Scientist: Exposed strand edges offer backbone hydrogen bonds, but here they lie among greasy and charged side chains that a binder must also accommodate. That is the problem posed by this site on a nuclease from Alphaproteobacteria.

The target sequence is MLGSVISFFLFIIYMDNPEAKEPGFINYDGDTFKATFRLQGVDTPELKGKCAYETSIAKKAKIFTEKFLKRKLVSISTFGIDKYGRVLAKVSSGEDDLGELLISEGLARKWRGKRESWC

Our starting minibinder, 73 residues long, is MRKAIVRFFDKDGKLLSAHDALVSHKDNTVLAIFKDDDGEEATLKIKQDKDRFEIIMLIPGADRVRGFEIKLL

Structure prediction before any mutation:
């Protein structure tokens, strides 16, 4: 009960992207809303990577994320929209942040303003 | 399916609503089914695809939602 409120409080502090707008969901028919999310500040490898190494890491990152989303407590907080219209989000479980765990496991890297090669 | 509580929050982290839900985890998809505050059937679906998540909410007032939480019981 109290833990979920703490997660949202912490994520509000990270709204510092001047190009970001308040996140919103696309209304398809008045009662259906859809949005695409990406992890804030995280550069993930692509499944259709430029080399076998990138593809291998991307598959491991996908499995790690699937396992994380099956945890007993999963929270998603949104902070804005990037220049491509994707909603910036943090995904967490208690004190564990999915993005930070992916980075610490070597399955993603901190976003540094541009996509960097995994090859 | 697992019993769960789904909570929705606004941009300031204030609780908008909480619902008893049934949740399934299948492939890359999390599906939560619950009744909204008016007793109407509602769903929350999270699908991970590549480096993004697709979230579909079939509830009135979803445009105010900025965060949500799923707690398995």
């Amino acid at each position: 009960m109290l833990g979920s409120v703490i997660s949202f409080f912490l994520f509000i502090i990270y709204m510092d992207n001047p190009e970001a707008k308040e996140p919103g969901f696309i209304n398809y028919d008045g009662d259906t809303f859809k949005a695409t999310f990406r992890l804030q500040g995280v550069d993930t490898p692509e499944l259709k990577g430029k080399c076998a190494y990138e593809t291998s890491i991307a598959k491991k990152a996908k499995i790690f994320t699937e396992k994380f989303l099956k945890r007993k407590l999963v929270s998603i907080s949104t902070f804005g929209i990037d220049k491509y219209g994707r909603v910036l989000a943090k995904v967490s479980s208690g004190e564990d942040d999915l993005g930070e765990l992916l980075i610490s496991e070597g399955l993603a890297r901190k976003w540094r303003g541009k996509r960097e090669s995994w090859c | 399916m697992r019993k769960a509580i789904v909570r929705f929050f606004d941009k300031d982290g204030k609780l908008l609503s909480a619902h008893d839900a049934l949740v399934s985890h299948k492939d890359n998809t999390v599906l939560a089914i619950f009744k909204d505050d008016d007793g109407e059937e509602a769903t929350l679906k999270i699908k991970q695809d590549k480096d993004r998540f697709e979230i579909i909410m079939l509830i009135p007032g979803a445009d105010r939602v900025r965060g949500f939480e799923i707690k398995l019981l």

Colleague: Nothing here is measured in a lab; every structure and outcome is a computed prediction. At the start, the binder's fifth strand pairs with the target along Phe33, Ala35 and Phe37, while its sixth follows the target from Lys72 to Thr78.

Scientist: How is predicted binding affected by H25F?

Colleague: Positively, so this becomes the running best. Binder His25, on the second strand, lies against target Lys70 and hydrogen-bonds to the backbone of target Leu69. Phenylalanine gives up that bond but keeps the packing. A nonpolar ring may suit the lysine's hydrocarbon stem better.

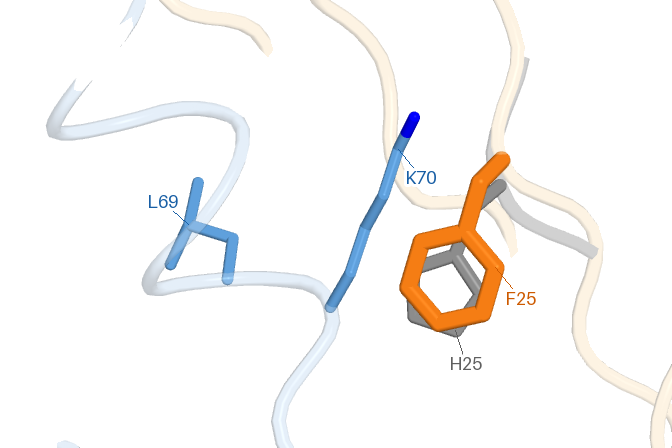
H25F beside target Leu69 and Lys70, with the old side chain gray, the new one orange and target residues blue. Here and below, any dashes link polar atoms that lie close in one sampled model; only those that persist from model to model count as bonds in the text.

Scientist: If we add Q48R/I59L/D63S, do we lose predicted affinity?

Colleague: Yes, it falls sharply. In the binder, Gln48 meets target Thr65, while loop residues Ile59 and Asp63 engage the target's Asp31 backbone and Phe33, respectively. The variant has no reliable placement, and this step cannot separate the three swaps.

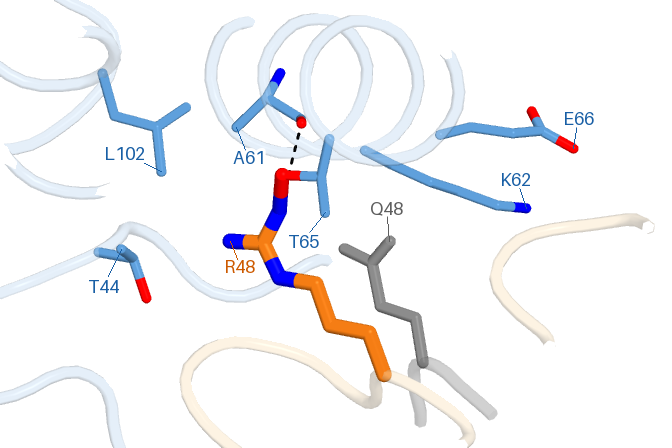
Q48R with target Lys62, Thr65 and Glu66.

Scientist: Is the target expected to be bound less tightly after I55Q/I56D?

Colleague: Yes, much less tightly in the prediction. On the binder's fifth strand, Ile55 pairs with target Ala35 and rests on target Phe37, and Ile56 leans on target Lys34. Making both polar probably sacrifices nonpolar packing and two good strand formers, though the new arrangement is uncertain.

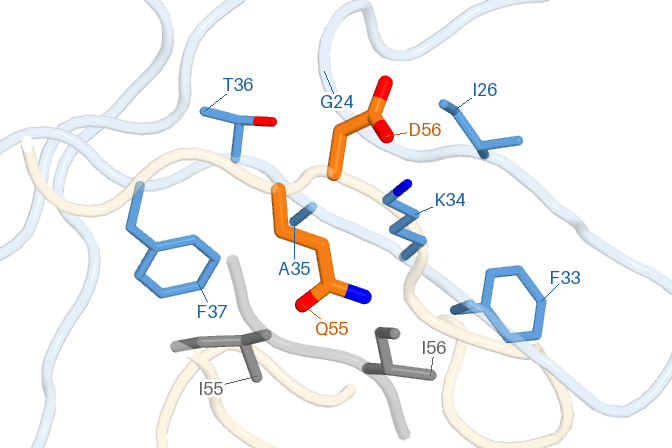
I55Q/I56D laid onto the earlier pose, with target Lys34, Ala35 and Phe37.

Scientist: What does F25E/I59N do to modelled binding?

Colleague: It weakens it greatly, leaving no dependable pose. The binder loses its ring against target Lys70 and alters the loop residue whose backbone bonds to target Asp31. Glutamate might seem a natural partner for lysine, but any such attraction fails to rescue this pair.

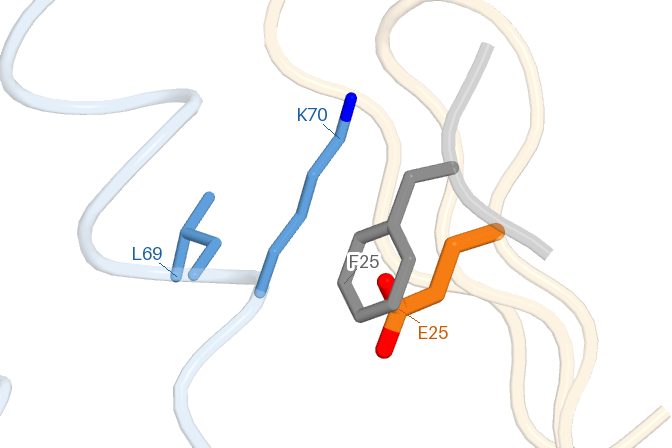
F25E with target Leu69 and Lys70.

Scientist: Does D51E/E69G cost us predicted affinity?

Colleague: Yes, a great deal. Binder Asp51 sits in a loop against target Thr44, and binder Glu69, on the sixth strand, contacts target Leu73. One swap lengthens a side chain; the other removes one and may loosen the strand. Without a trustworthy complex, either could be responsible.

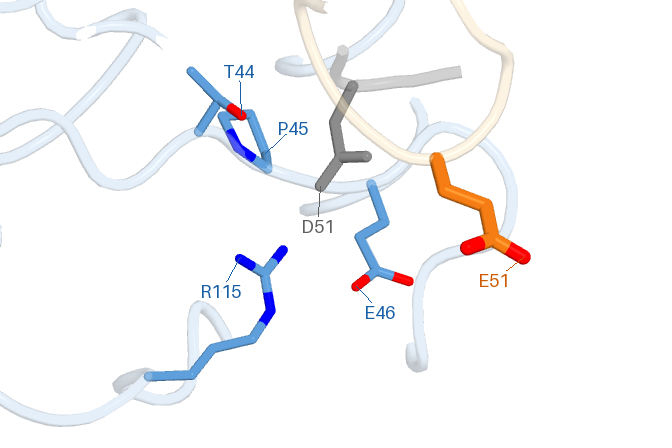
D51E superimposed on the earlier pose, with target Thr44, Pro45, Glu46 and Arg115.

Scientist: Will the computed grip be looser with Q48R alone?

Colleague: Yes, far looser, so this swap needs no help from its earlier companions to do harm. Binder Gln48, on the fourth strand, fits against Thr65 in a target helix. Arginine adds length and positive charge near target Lys62, suggesting crowding or repulsion, but its own contacts are unresolved.

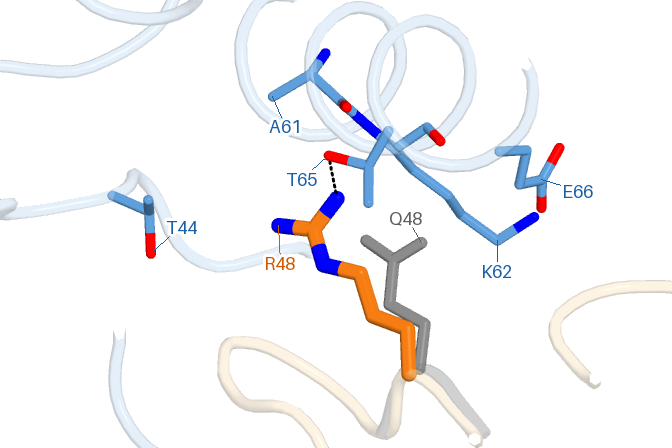
Q48R with target Thr44, Ala61, Lys62, Thr65 and Glu66.

Scientist: How does I46L affect predicted binding?

Colleague: Very negatively. Binder Ile46, also on the fourth strand, only grazes target Ile76, yet the leucine variant cannot be placed with confidence. The contacts don't explain so large an effect. Perhaps isoleucine's branching near the backbone supports the binder's own sheet.

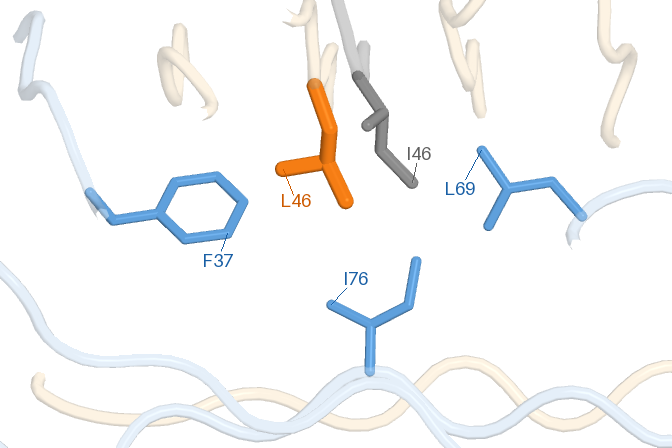
I46L with target Phe37, Leu69 and Ile76.

Scientist: If we make D27N/M57E, is affinity expected to drop?

Colleague: Yes, the predicted drop is steep, and the docking becomes uncertain. Binder Asp27 is a loop residue with no lasting target contact, whereas binder Met57 pairs its backbone with target Phe33. Putting a charge in that paired strand is the likelier cause, though this step doesn't isolate it.

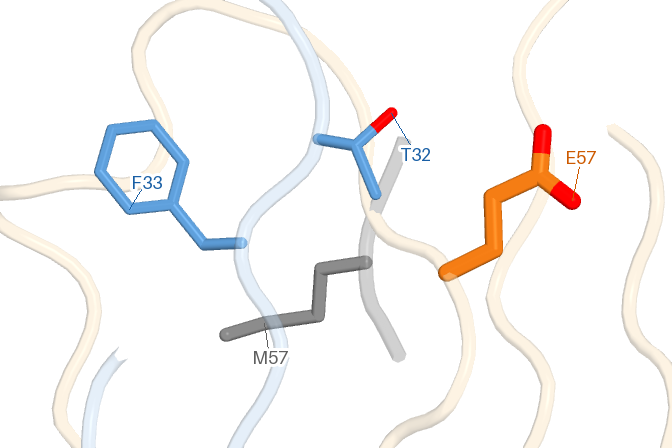
M57E overlaid on the earlier pose, with target Thr32 and Phe33.

Scientist: Is the modelled complex less tight after R66E/K71R/L72V?

Colleague: Yes, much less. All three lie on the binder's sixth strand: Arg66 hydrogen-bonds with target Thr78, Lys71 rests on target Leu73, and Leu72 pairs with and packs against target Lys72. Backbone bonds can in principle survive side-chain changes, but no convincing pose emerges here, and the blame cannot be divided.

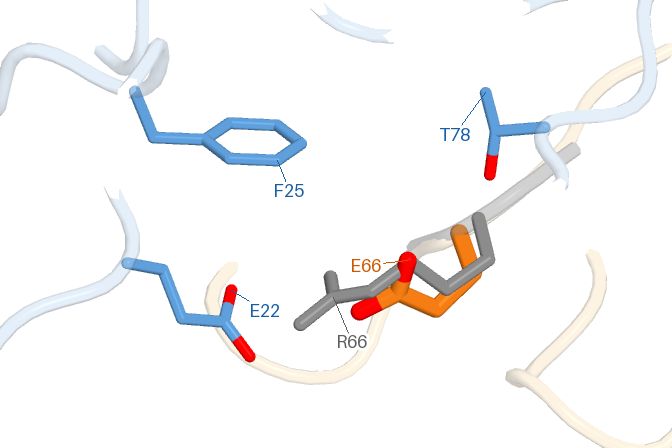
R66E laid onto the earlier pose, with target Glu22, Phe25 and Thr78.

Scientist: How does computed binding respond to F68D?

Colleague: It suffers badly. Binder Phe68, on the same strand, engages target Ile76 through both backbone pairing and packing. The variant's position is unclear, but a short, charged aspartate is presumably a poor replacement for a ring beside a hydrocarbon side chain, since shedding its water is costly.

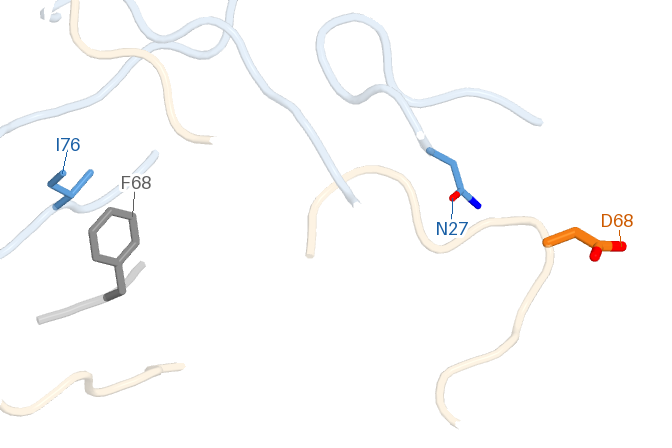
F68D set onto the earlier pose, with target Asn27 and Ile76.

Scientist: Do we give up predicted affinity with F53K/L58D/L72E?

Colleague: Yes, heavily. Binder Phe53 pairs with target Phe37 and nestles among the target's Phe37, Leu39, Thr65 and Leu69. Binder Leu58 and Leu72 cover target Thr32 and Lys72. Three nonpolar side chains become charged, and no credible complex remains. Lysine in that greasy pocket looks costly, but isn't tested alone.

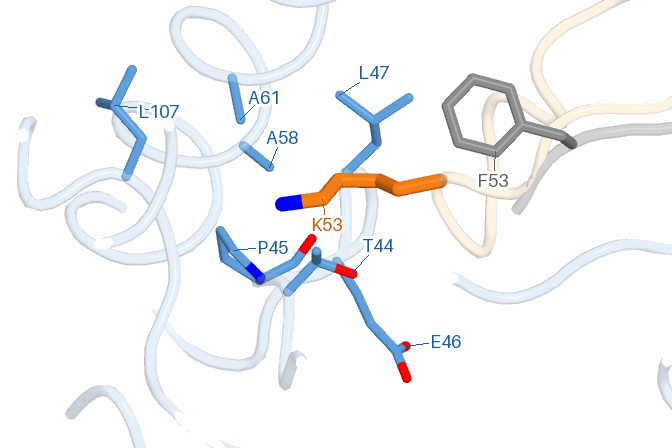
F53K overlaid on the earlier pose, with target Thr44, Glu46, Leu47 and Ala58.

Scientist: Should we expect the target to be held less tightly after M57K?

Colleague: Yes, far less tightly, by prediction. Binder Met57 makes a backbone bond to target Phe33, and with lysine the binding geometry is undetermined. Together with the earlier glutamate variant, this suggests that the position dislikes either charge, which the backbone bond alone wouldn't explain.

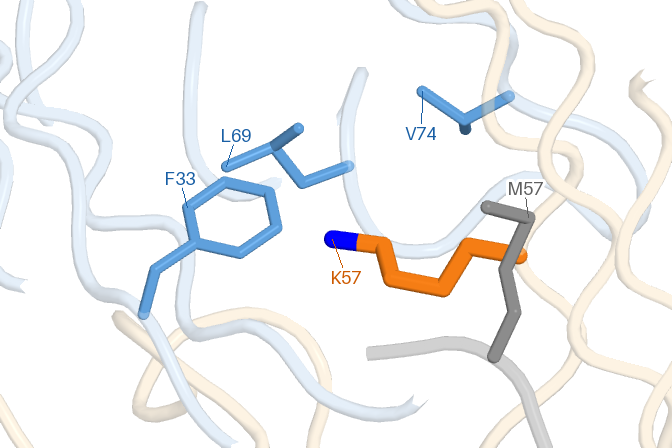
M57K with target Phe33, Leu69 and Val74.

Scientist: How is modelled binding affected by F25Y/Q48M/F53Y?

Colleague: Very negatively. All three binder positions touch the target helix carrying Thr65, Leu69 and Lys70. Two rings gain hydroxyls while glutamine loses its amide. A hydroxyl may be hard to bury in the pocket around binder Phe53, but the swaps come together and their new contacts can't be trusted.

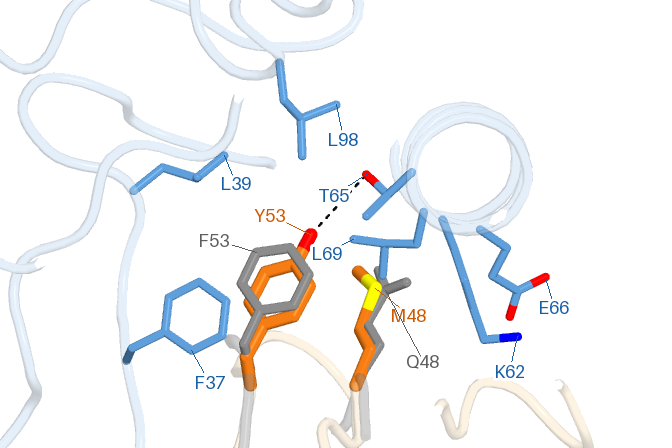
F53Y and Q48M with target Phe37, Leu39, Thr65 and Leu69.

Scientist: If we make F53M/I59G/R66S, does computed affinity fall?

Colleague: Yes, a long way, with no settled pose. The binder trades its pocket-filling ring for a flexible chain, gains a glycine where its loop bonds to target Asp31, and shortens the residue paired with target Thr78. Lost packing and added flexibility could both contribute.

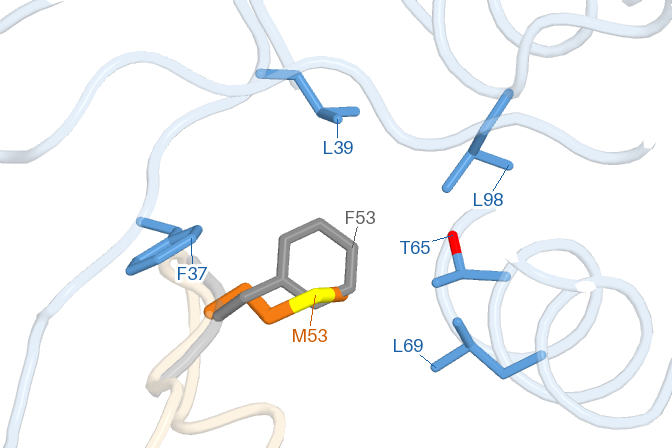
F53M superimposed on the earlier pose, with target Phe37, Leu39, Thr65, Leu69 and Leu98.

Scientist: Will predicted binding be less tight after V30L/F68Y/L72W?

Colleague: Yes, less tight, so the running best still carries only H25F. On the binder's third strand, Leu30 loses valine's faint touch on target Leu69. Binder Tyr68 and Trp72 keep their predecessors' contacts, and the tryptophan adds a hydrogen bond to the backbone of target Arg71. Binder Phe25 also gains packing on target Glu66 and Leu69, as does binder Arg52 on target Arg38. These contacts don't account for the decline; added contacts need not mean a better design.

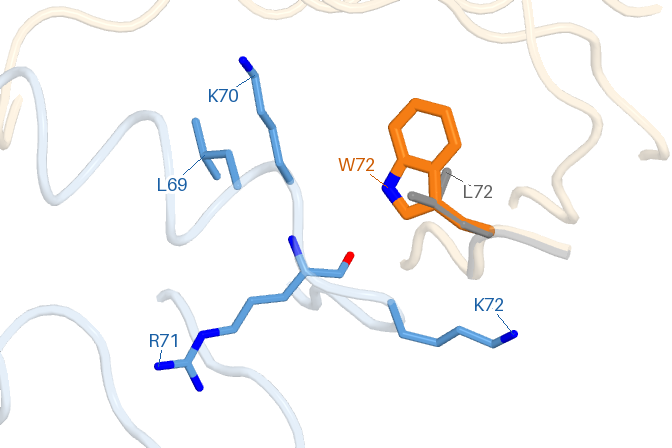
L72W with target Leu69, Lys70, Arg71 and Lys72.

Scientist: What is the predicted effect of F25A on binding?

Colleague: Strongly negative. A methyl group replaces the binder ring lying on target Lys70, and the complex becomes poorly defined. Since histidine serves and phenylalanine does better, I infer that ring-sized bulk helps here. The glutamate and tyrosine variants carry other swaps, so they say less.

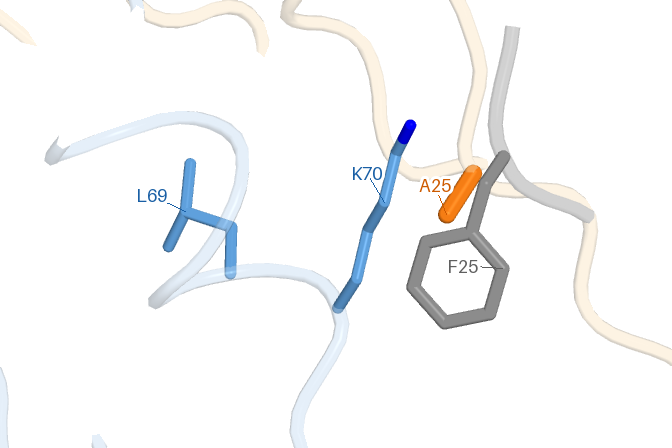
F25A with target Leu69 and Lys70.

Scientist: If we make I55V/G67K, do we lose modelled affinity?

Colleague: No, we gain a lot, and this becomes the running best. Binder Val55 keeps the backbone bond to target Ala35 and the packing on target Phe37, and also meets the target's Phe25. On the sixth strand, binder Gly67 only brushes target Ile76 and Ser77, whereas Lys67 rests against that serine. Elsewhere, binder Gln48 gains a hydrogen bond to the backbone of target Lys62, and binder Lys50 settles against target Thr44 and Ala58. Valine suits strands and replacing glycine may stiffen one, but neither swap can claim the credit alone.

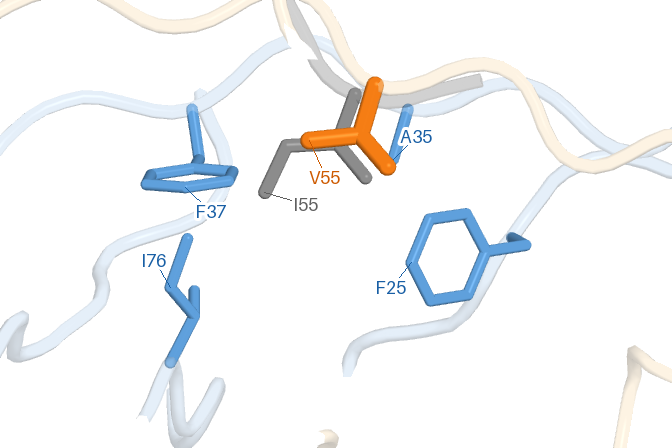
I55V with target Phe25, Ala35, Phe37 and Ile76.

Scientist: Is the target predicted to be bound less tightly after adding D37K/R52E/L58K?

Colleague: No, more tightly in the prediction, so these swaps are kept. On the fifth strand, binder Arg52 has a salt bridge to target Glu46; Glu52 instead bridges to target Arg38 and Arg86 and packs against the former. Binder Lys58 only skims target Asp31 and Thr32, where leucine lay against the threonine, and binder loop position 37 has no persistent target contact either way. Binder Asp51 gains a hydrogen bond to the backbone of target Thr44. The new charge pairing is a plausible cause, though it isn't isolated.

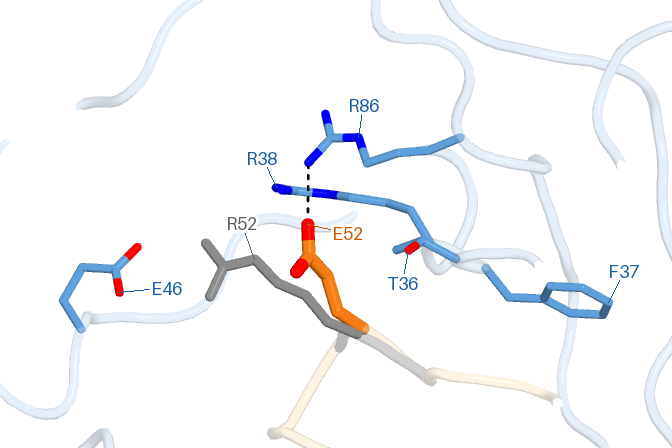
R52E with target Arg38, Glu46 and Arg86.

Scientist: Which design comes out best overall?

Colleague: The one carrying H25F/D37K/R52E/I55V/L58K/G67K. It is predicted to bind far better than the start, with a confidently modelled interface.

Its sequence is MRKAIVRFFDKDGKLLSAHDALVSFKDNTVLAIFKDKDGEEATLKIKQDKDEFEVIMKIPGADRVRKFEIKLL

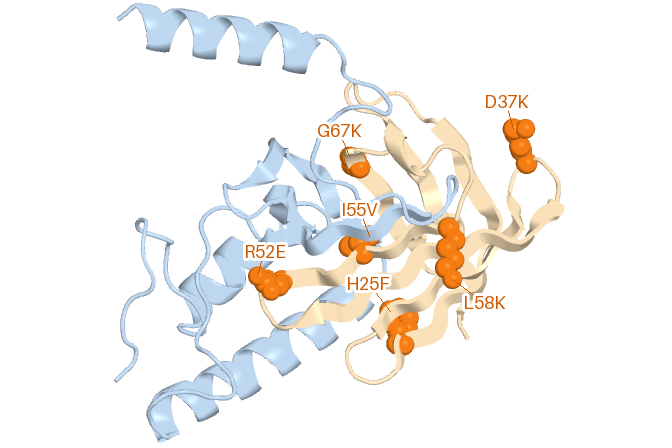
The whole final complex, with the target pale blue, the binder pale orange and side chains that differ from the start as orange spheres.

Scientist: So what does this target want from a binder?

Colleague: The predictions favor two binder strands pairing with the target's backbone, supported by nonpolar side chains. On the binder, that means Phe53 in the pocket of target Phe37, Leu39 and Leu69, Phe68 against target Ile76, and Phe25 against target Lys70. They also favor a branched hydrophobic residue at binder position 55, and keeping binder Ile46, Gln48 and Met57. Around that core, the best design puts Lys67 against target Ser77 and Glu52 with target Arg38 and Arg86, though both arrive alongside other swaps.

The clearest things to avoid in the binder, on these predictions, are aspartate at 68, lysine at 57, arginine at 48, alanine at 25 and even leucine at 46. Charge appears best placed where it meets an opposite charge or can stay in water, away from the nonpolar core.